The target is a winged helix-turn-helix domain from Haloferacales, possibly one part of a larger protein, and the binder is an antibody Fv. All structures and binding effects described here are predicted by computation, not measured.

Target sequence: MYNPTNRSLGPLSGDAYEILLTAIEPSEGIAPEKALGNLREEGFSDGDAEFAIERLLLRGYLYEVDGELFITERAGSSSE

Starting design: VH: QVQLQESGPGLVKPSETLSLTCTVSGGSSSFSDVRWGWIRQPPGKGLEWIGSITEDGITFYNPSLKSRVTISVDTSKNQFSLKMNSMTAADTAVYYCARDDLLVTFSLGLKAINALDYWGQGTLVTVSS VL: QSALTQPPSVSGAPGQRVAISCTGSSANIGSRSSVHWYQQLPRTAPKLLIYGSSNRPSGVPDRFSGSQSGTSASLVITGLQPEDEADYFCQSYAGGPFYRVFGTGTKVTVL

Computed backbone of the complex, before any changes:
Amino acid sequence: MYNPTNRSLGPLSGDAYEILLTAIEPSEGIAPEKALGNLREEGFSDGDAEFAIERLLLRGYLYEVDGELFITERAGSSSE
Amino acid sequence: QVQLQESGPGLVKPSETLSLTCTVSGGSSSFSDVRWGWIRQPPGKGLEWIGSITEDGITFYNPSLKSRVTISVDTSKNQFSLKMNSMTAADTAVYYCARDDLLVTFSLGLKAINALDYWGQGTLVTVSS
Amino acid sequence: QSALTQPPSVSGAPGQRVAISCTGSSANIGSRSSVHWYQQLPRTAPKLLIYGSSNRPSGVPDRFSGSQSGTSASLVITGLQPEDEADYFCQSYAGGPFYRVFGTGTKVTVL
Repeated sequence: MYNPTNRSLGPLSGDAYEILLTAIEPSEGIAPEKALGNLREEGFSDGDAEFAIERLLLRGYLYEVDGELFITERAGSSSE
Repeated sequence: QVQLQESGPGLVKPSETLSLTCTVSGGSSSFSDVRWGWIRQPPGKGLEWIGSITEDGITFYNPSLKSRVTISVDTSKNQFSLKMNSMTAADTAVYYCARDDLLVTFSLGLKAINALDYWGQGTLVTVSS
Repeated sequence: QSALTQPPSVSGAPGQRVAISCTGSSANIGSRSSVHWYQQLPRTAPKLLIYGSSNRPSGVPDRFSGSQSGTSASLVITGLQPEDEADYFCQSYAGGPFYRVFGTGTKVTVL
């Protein structure tokens, strides 16, 4: 069965999402520079890390409030 | 280019649920990598954003409407849909679907710089006994 | 829900300049929020006129221009023409870049 979520994100953004899920506490924000740092520690180039975060924001897996990034809650979707 | 078309009933009774579908077509359009939105306009009045959805089914709703609204997507049919519960006369409006070509980049401080760039023609929904 | 404030109407003779203000707060029109403008001709759907505060999509005449300063934005029409008679709406964001809010709308009348 085709999994649209894995396919839609692609491997780069999918890997970034998994990394950020472990780095960001539920309901807590993270500064974008720290999120980039987490991805760089896992081997992302600066360009790839920025692209991945931008795509996660576009697709709604992340959202931004007051300069901080948050993981979108699965049960509620990002309706705030 | 990209074309959007709303479909659904033009008349809804009070307290019932509105159900609309937007069909997306066009040779160069992609259903992926953009968002899809619903906007309404009461006759002679302004525009109100209802909500948006991504191809992954993640939704963003106007907080004042969130309790009554469900937006869904069917990428295999190039369609997305709106359901709005508990309709009242105040919900009488032209309902538009639109492509939400949001762009957010680090180089611009995560600033949103694109807009609702393609709109359907709209469909009037009247709520009346 | 809060809306962005626009004058209800402006008017001008053909060839004149009109300006439409769009006023918000730091919560929606600020350094991190763009303002977009839509033109709605009578009995038609809105059409994107200006995006990212000052950019014109292909096909929009250069007599339309947009700008943003602080919590305010402005749409300027120079060389006003009869076909510019329409409603104009600004749009920005609330609570982040993903929650759209429209202005109250401005009717432009060509005298």

Residues are numbered sequentially along each chain, not by an antibody convention. Binder residues are marked heavy or light.

The heavy chain supplies most of the starting interface. In CDR-H1, heavy Asp33 forms a salt bridge with target Arg55, and heavy Arg35 hydrogen-bonds to the backbone of target Leu57 and Leu58. CDR-H2 gathers around target Arg59 and the following Gly60–Tyr61 loop, while heavy Phe106 in CDR-H3 lies against a helical surface. Light Arg32 pairs with target Glu64, and light Phe98 rests on target Leu57 and Tyr63. This design is the first baseline.

## Round 1

Light p.Phe98Gln, in CDR-L3, is predicted to be tolerated, ranking about level with the baseline. Glutamine keeps the packing on target Tyr63 and gives up Leu57, but hydrogen-bonds to the backbone of target Glu64. Heavy Phe60 also reaches target Thr72. The gains may offset the lost hydrophobic contact, and the baseline stands.

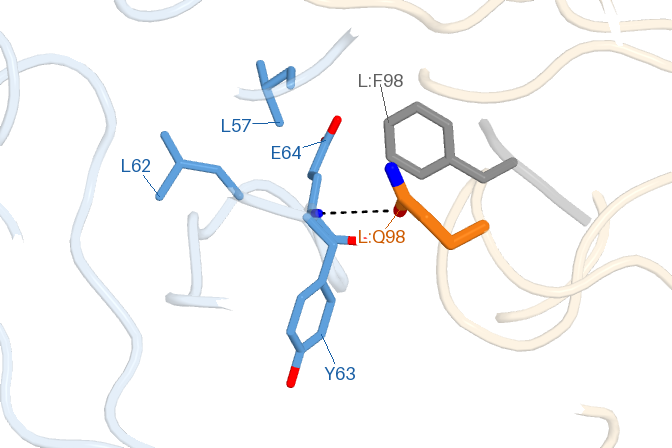
Light p.Phe98Gln beside target Leu57, Leu62, Tyr63 and Glu64, with the old side chain gray, the new one orange and target residues blue. In every panel, a dashed line is a polar contact in that particular model; a bond that most other predictions lack is treated as absent in the text.

## Round 2

Heavy p.Phe60Ser with heavy p.Phe106Lys ranks lower. In the baseline, heavy Phe60 in CDR-H2 covers target Gly60 and Ser78, and heavy Phe106 lies across target Pro32, Leu36, Glu50, Ile53 and Glu54. The variant cannot be placed reliably. Losing both aromatic rings plausibly costs more than lysine could recover from the nearby glutamates, although the effects cannot be separated.

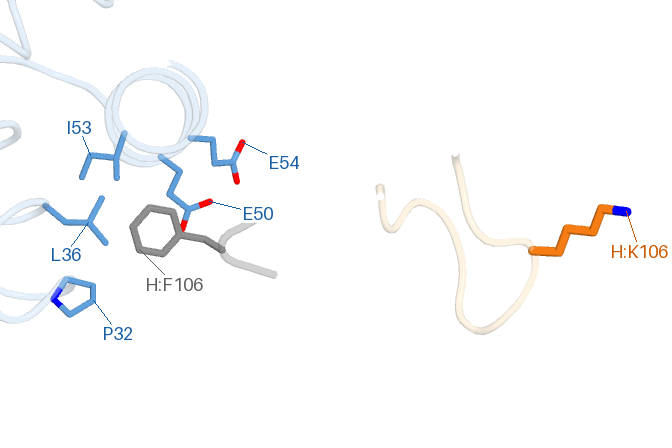
Heavy p.Phe106Lys laid onto the baseline pose, with target Pro32, Leu36, Glu50, Ile53 and Glu54.

## Round 3

The pairing of heavy p.Thr54Glu and light p.Gly96His is predicted to be damaging. Heavy Thr54 in CDR-H2 packs against target Arg59 and hydrogen-bonds to its backbone, whereas light Gly96 in CDR-L3 only grazes target Glu64. The variant's binding mode is uncertain. Glutamate may be too long to replace threonine here, or histidine may strain a loop suited to glycine.

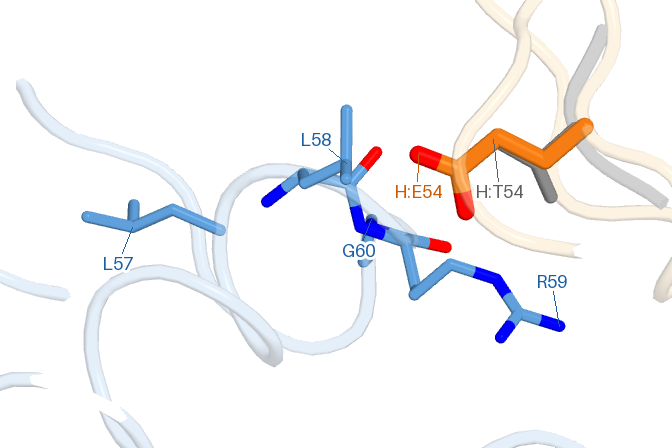
Heavy p.Thr54Glu superimposed on the baseline pose, with target Leu57, Leu58, Arg59 and Gly60.

## Round 4

Light p.Phe98Pro ranks higher and becomes the baseline. Proline retains target Tyr63 but not Leu57, and the pose shifts. Heavy Phe60 now meets target Thr72, while heavy Leu102 and Leu110 in CDR-H3 reach target Leu58 and Leu69, respectively. Heavy Arg35 loses its bond to the target Leu58 backbone. The benefit seems to lie in closer heavy-chain packing, perhaps allowed by a reshaped CDR-L3.

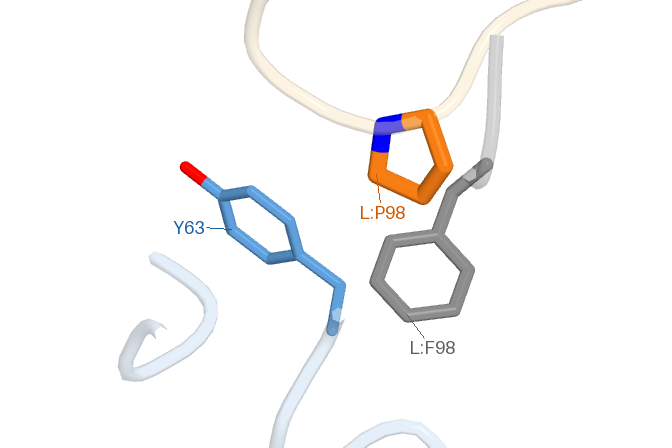
Light p.Phe98Pro beside target Tyr63, with the old binder laid onto the new pose.

## Round 5

Together, heavy p.Ile58Thr and light p.Pro97Ile rank far lower. In the baseline, heavy Ile58 in CDR-H2 sits against target Gly60, Tyr61 and Arg74, and light Pro97 in CDR-L3 against target Tyr63. No dependable pose emerges for the variant. Threonine shrinks a hydrophobic contact and makes it polar, while isoleucine removes a backbone constraint, so this round alone cannot assign the loss.

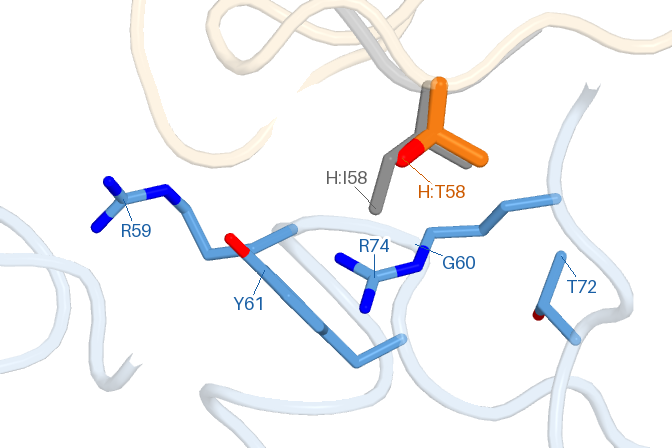
Heavy p.Ile58Thr overlaid on the baseline pose, with target Gly60, Tyr61 and Arg74 among the residues drawn.

## Round 6

Heavy p.Ile58Trp plus heavy p.Phe106Tyr is predicted to be damaging, and the variant's position on the target is unresolved. Tryptophan may crowd the target Gly60–Tyr61 loop where isoleucine fits. Alternatively, the tyrosine hydroxyl may sit poorly where heavy Phe106 now packs, on target Glu50, Ile53 and Glu54.

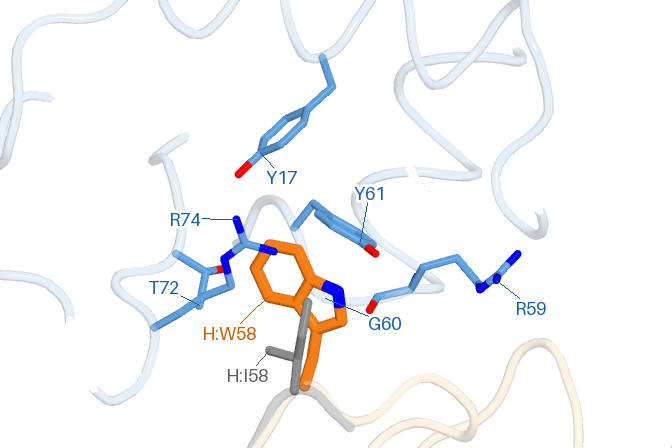
Heavy p.Ile58Trp laid onto the baseline pose, near target Tyr17, Gly60, Tyr61 and Arg74.

## Round 7

On its own, heavy p.Ile58Thr ranks far lower, again without a reliable pose. This substitution is therefore sufficient for a loss like that of round 5. Threonine keeps the branching of isoleucine, which suggests that nonpolar surface against target Gly60, Tyr61 and Arg74 matters beyond branching alone.

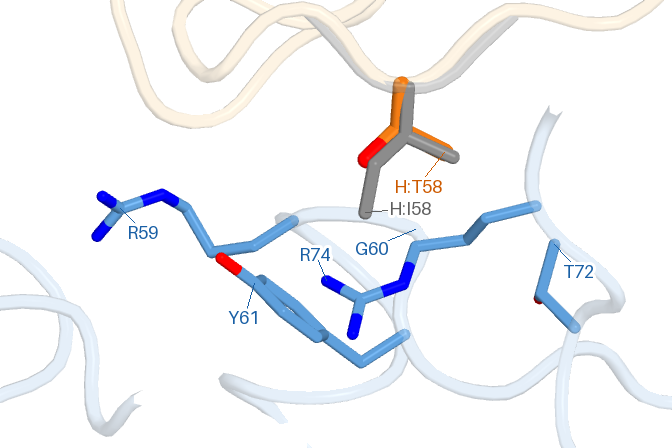
Heavy p.Ile58Thr superimposed on the baseline pose, with target Arg59, Gly60, Tyr61, Thr72 and Arg74.

## Round 8

With light p.Pro98Val, the design ranks lower. Valine contacts target Tyr63 as proline does, but the pose moves and neighbouring light Pro97 trades target Tyr63 for Glu64. Position 98 may thus act more through how the loop sits than through its own contact.

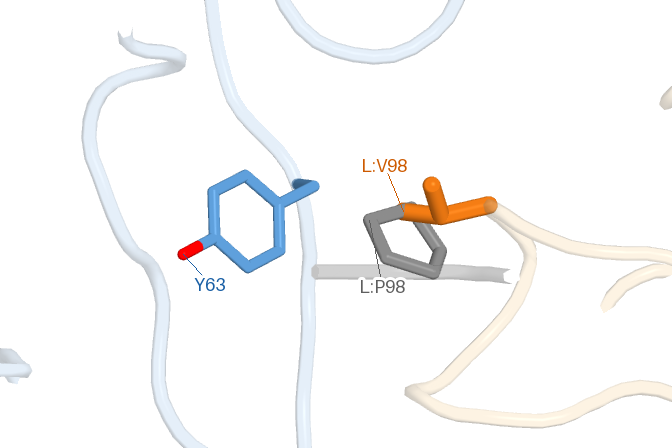
Light p.Pro98Val beside target Tyr63.

## Round 9

Heavy p.Val104Pro combined with light p.Pro98Thr is predicted to be severely damaging. The baseline has heavy Val104 in CDR-H3 against target Glu54 and Leu57, and light Pro98 against target Tyr63, but the variant cannot be placed with confidence. Proline could distort CDR-H3, and threonine, branched like valine, could unsettle CDR-L3.

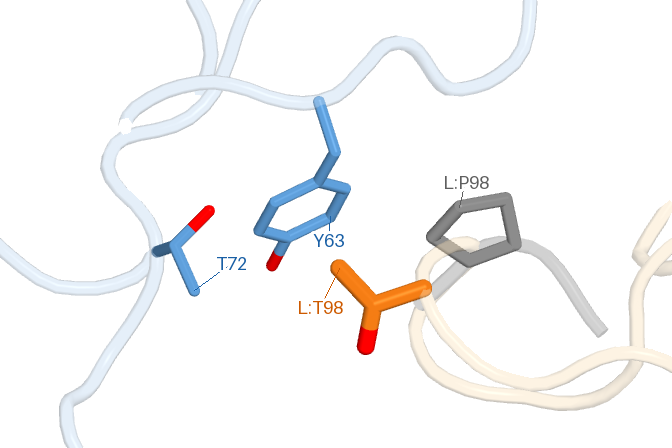
Light p.Pro98Thr with target Tyr63 and Thr72.

## Round 10

A variant carrying heavy p.Thr54Pro and heavy p.Ile58Leu ranks far lower, and its pose is uncertain. Proline has neither a hydroxyl nor a backbone NH, so it is unlikely to keep the bond from heavy Thr54 to the target Arg59 backbone. Leucine stays hydrophobic but presents a different shape to target Gly60 and Tyr61. Either change could disturb CDR-H2.

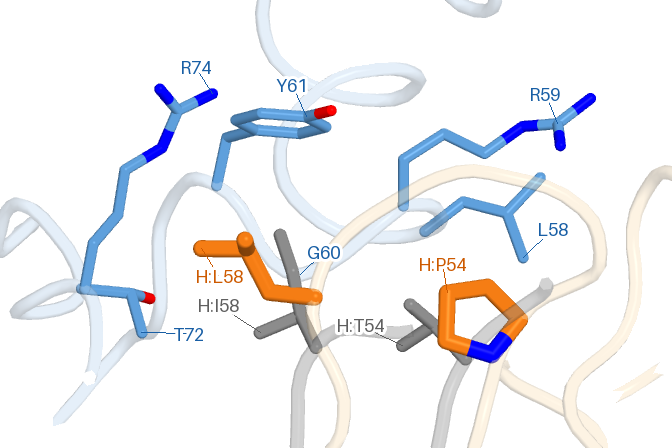
Heavy p.Ile58Leu and p.Thr54Pro, with target Leu58, Arg59, Gly60, Tyr61, Thr72 and Arg74.

## Round 11

Heavy p.Thr54Lys with heavy p.Leu110His is predicted to be strongly damaging, with no trustworthy pose. Lysine brings a long, positive side chain to the spot where threonine meets target Arg59. Histidine puts a polar ring where heavy Leu110 contacts target Pro32, Leu57, Glu64 and Leu69, a largely hydrophobic group. Both are plausible causes.

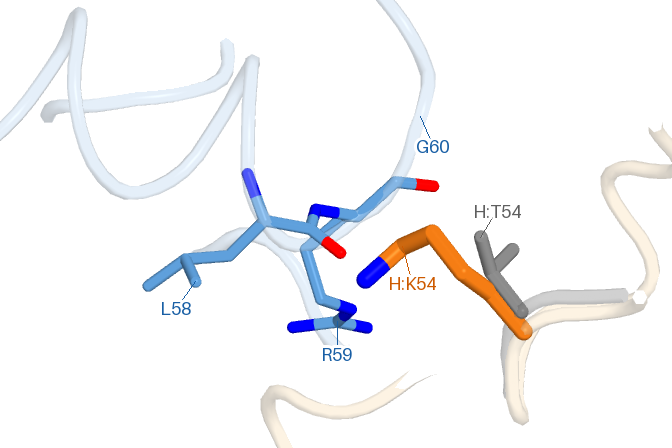
Heavy p.Thr54Lys overlaid on the baseline pose, with target Leu58, Arg59 and Gly60.

## Round 12

Light p.Ser31Thr and light p.Pro97Gln are predicted to be tolerated together, leaving the ranking essentially unchanged. Light Ser31 in CDR-L1 hardly reaches target Asp66, whereas threonine hydrogen-bonds to it, as does the backbone of light Arg32. Light Gln97 replaces packing on target Tyr63 with a hydrogen bond, and heavy Asp56 and Ala112 add packing on target Arg59 and Glu64, respectively. The new bonds may only repay the cost of displacing water. The round 4 design remains the baseline.

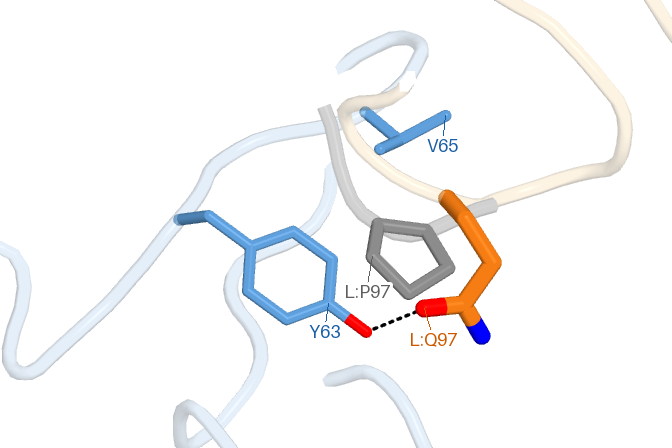
Light p.Pro97Gln beside target Tyr63 and Val65.

## Round 13

Heavy p.Arg35Tyr with heavy p.Phe106Trp ranks far higher, and both are carried forward. Heavy Tyr35 preserves the hydrogen bond to the target Leu57 backbone and adds packing on target Leu58. Heavy Trp106 keeps target Glu50 and Ile53 and extends to Leu36, although packing on Glu54 drops out. The backbone of heavy Ala112 also bonds to target Glu64. Both rings appear to cover more hydrophobic helix surface, but neither can be credited alone.

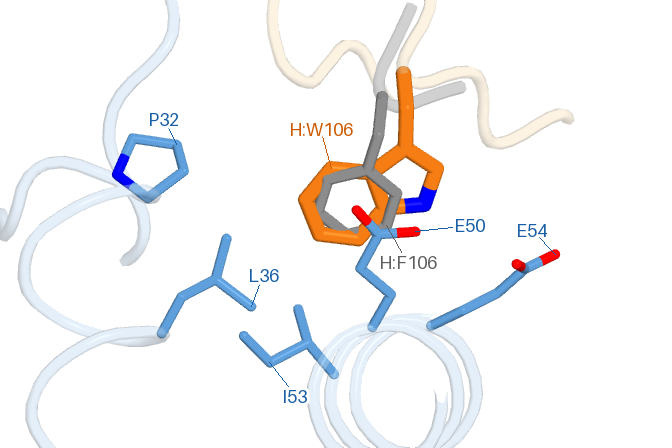
Heavy p.Phe106Trp with target Pro32, Leu36, Glu50, Ile53 and Glu54.

## Round 14

The reversion heavy p.Tyr35Arg, accompanied by heavy p.Leu116Phe, ranks lower. Arginine still bonds to the target Leu57 backbone but loses the packing on Leu58. Heavy position 116 in CDR-H3 has no persistent target contact with either side chain. This points to a contribution from the tyrosine ring, though an indirect effect of heavy Phe116 is not excluded.

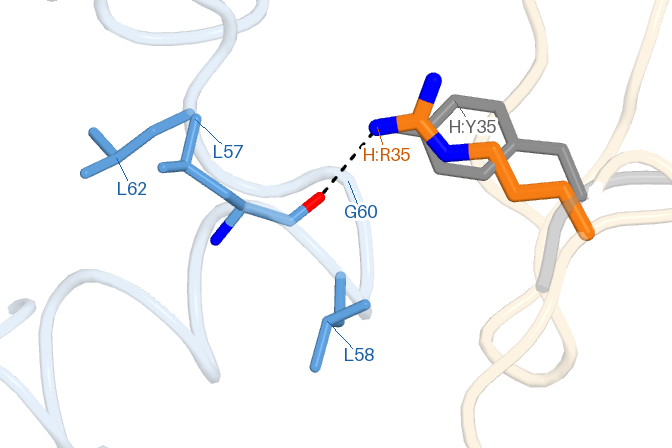
Heavy p.Tyr35Arg with target Leu57, Leu58, Gly60 and Leu62.

## Round 15

Heavy p.Ala115Tyr with light p.Pro98Asn is predicted to be advantageous and becomes the baseline. Heavy position 115 in CDR-H3 has no lasting target contact before or after, and light Asn98 only brushes the target Tyr63 on which proline packs. The gains appear elsewhere: heavy Ile58 reaches target Thr72, heavy Phe60 reaches target Tyr63, and light Tyr93 reaches target Val65. The substituted residues' own contacts do not explain the result, which may reflect adjusted loops.

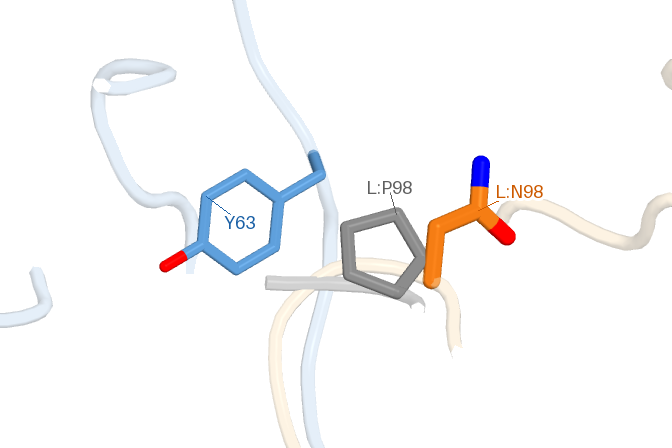
Light p.Pro98Asn beside target Tyr63.

## Final design

The round 15 design is the best overall. It ranks far higher than the start and has a confidently predicted interface. Its net substitutions are heavy p.Arg35Tyr, p.Phe106Trp and p.Ala115Tyr, and light p.Phe98Asn.

Final sequence: VH: QVQLQESGPGLVKPSETLSLTCTVSGGSSSFSDVYWGWIRQPPGKGLEWIGSITEDGITFYNPSLKSRVTISVDTSKNQFSLKMNSMTAADTAVYYCARDDLLVTWSLGLKAINYLDYWGQGTLVTVSS VL: QSALTQPPSVSGAPGQRVAISCTGSSANIGSRSSVHWYQQLPRTAPKLLIYGSSNRPSGVPDRFSGSQSGTSASLVITGLQPEDEADYFCQSYAGGPNYRVFGTGTKVTVL

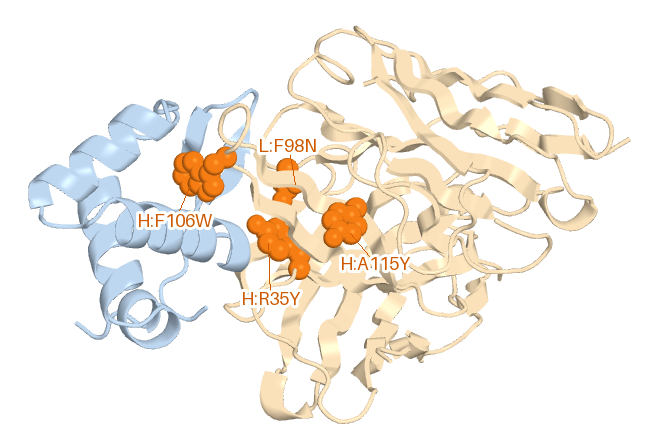
The final complex, with the target pale blue, the binder pale orange and side chains that differ from the start as orange spheres.

The predictions favor broad nonpolar coverage of the target's helices. The best design places tryptophan at heavy 106 against target Leu36, Glu50, Ile53 and Glu54, and tyrosine at heavy 35 to combine backbone hydrogen bonding with packing on target Leu58. Heavy Leu102, Val104, Leu110 and Ala112 surround target Leu57.

At target Arg59 and the following loop, the predictions favor the original CDR-H2: a small hydrogen-bonding residue at heavy 54, isoleucine at heavy 58 and an aromatic ring at heavy 60. Acidic heavy Asp33, Glu55 and Asp56 pair with target Arg55 and Arg59, although these bridges are never tested by substitution.

The clearest change to avoid is threonine at heavy 58. Every other variant altering heavy 54, 58, 60, 104 or 110 also ranks lower, though each carries a second substitution. Light 98 needs no large aromatic ring: proline, or asparagine alongside heavy Tyr115, is favored, while valine falls short of proline. Extra hydrogen bonds from the light chain bring no predicted gain in the variants tried.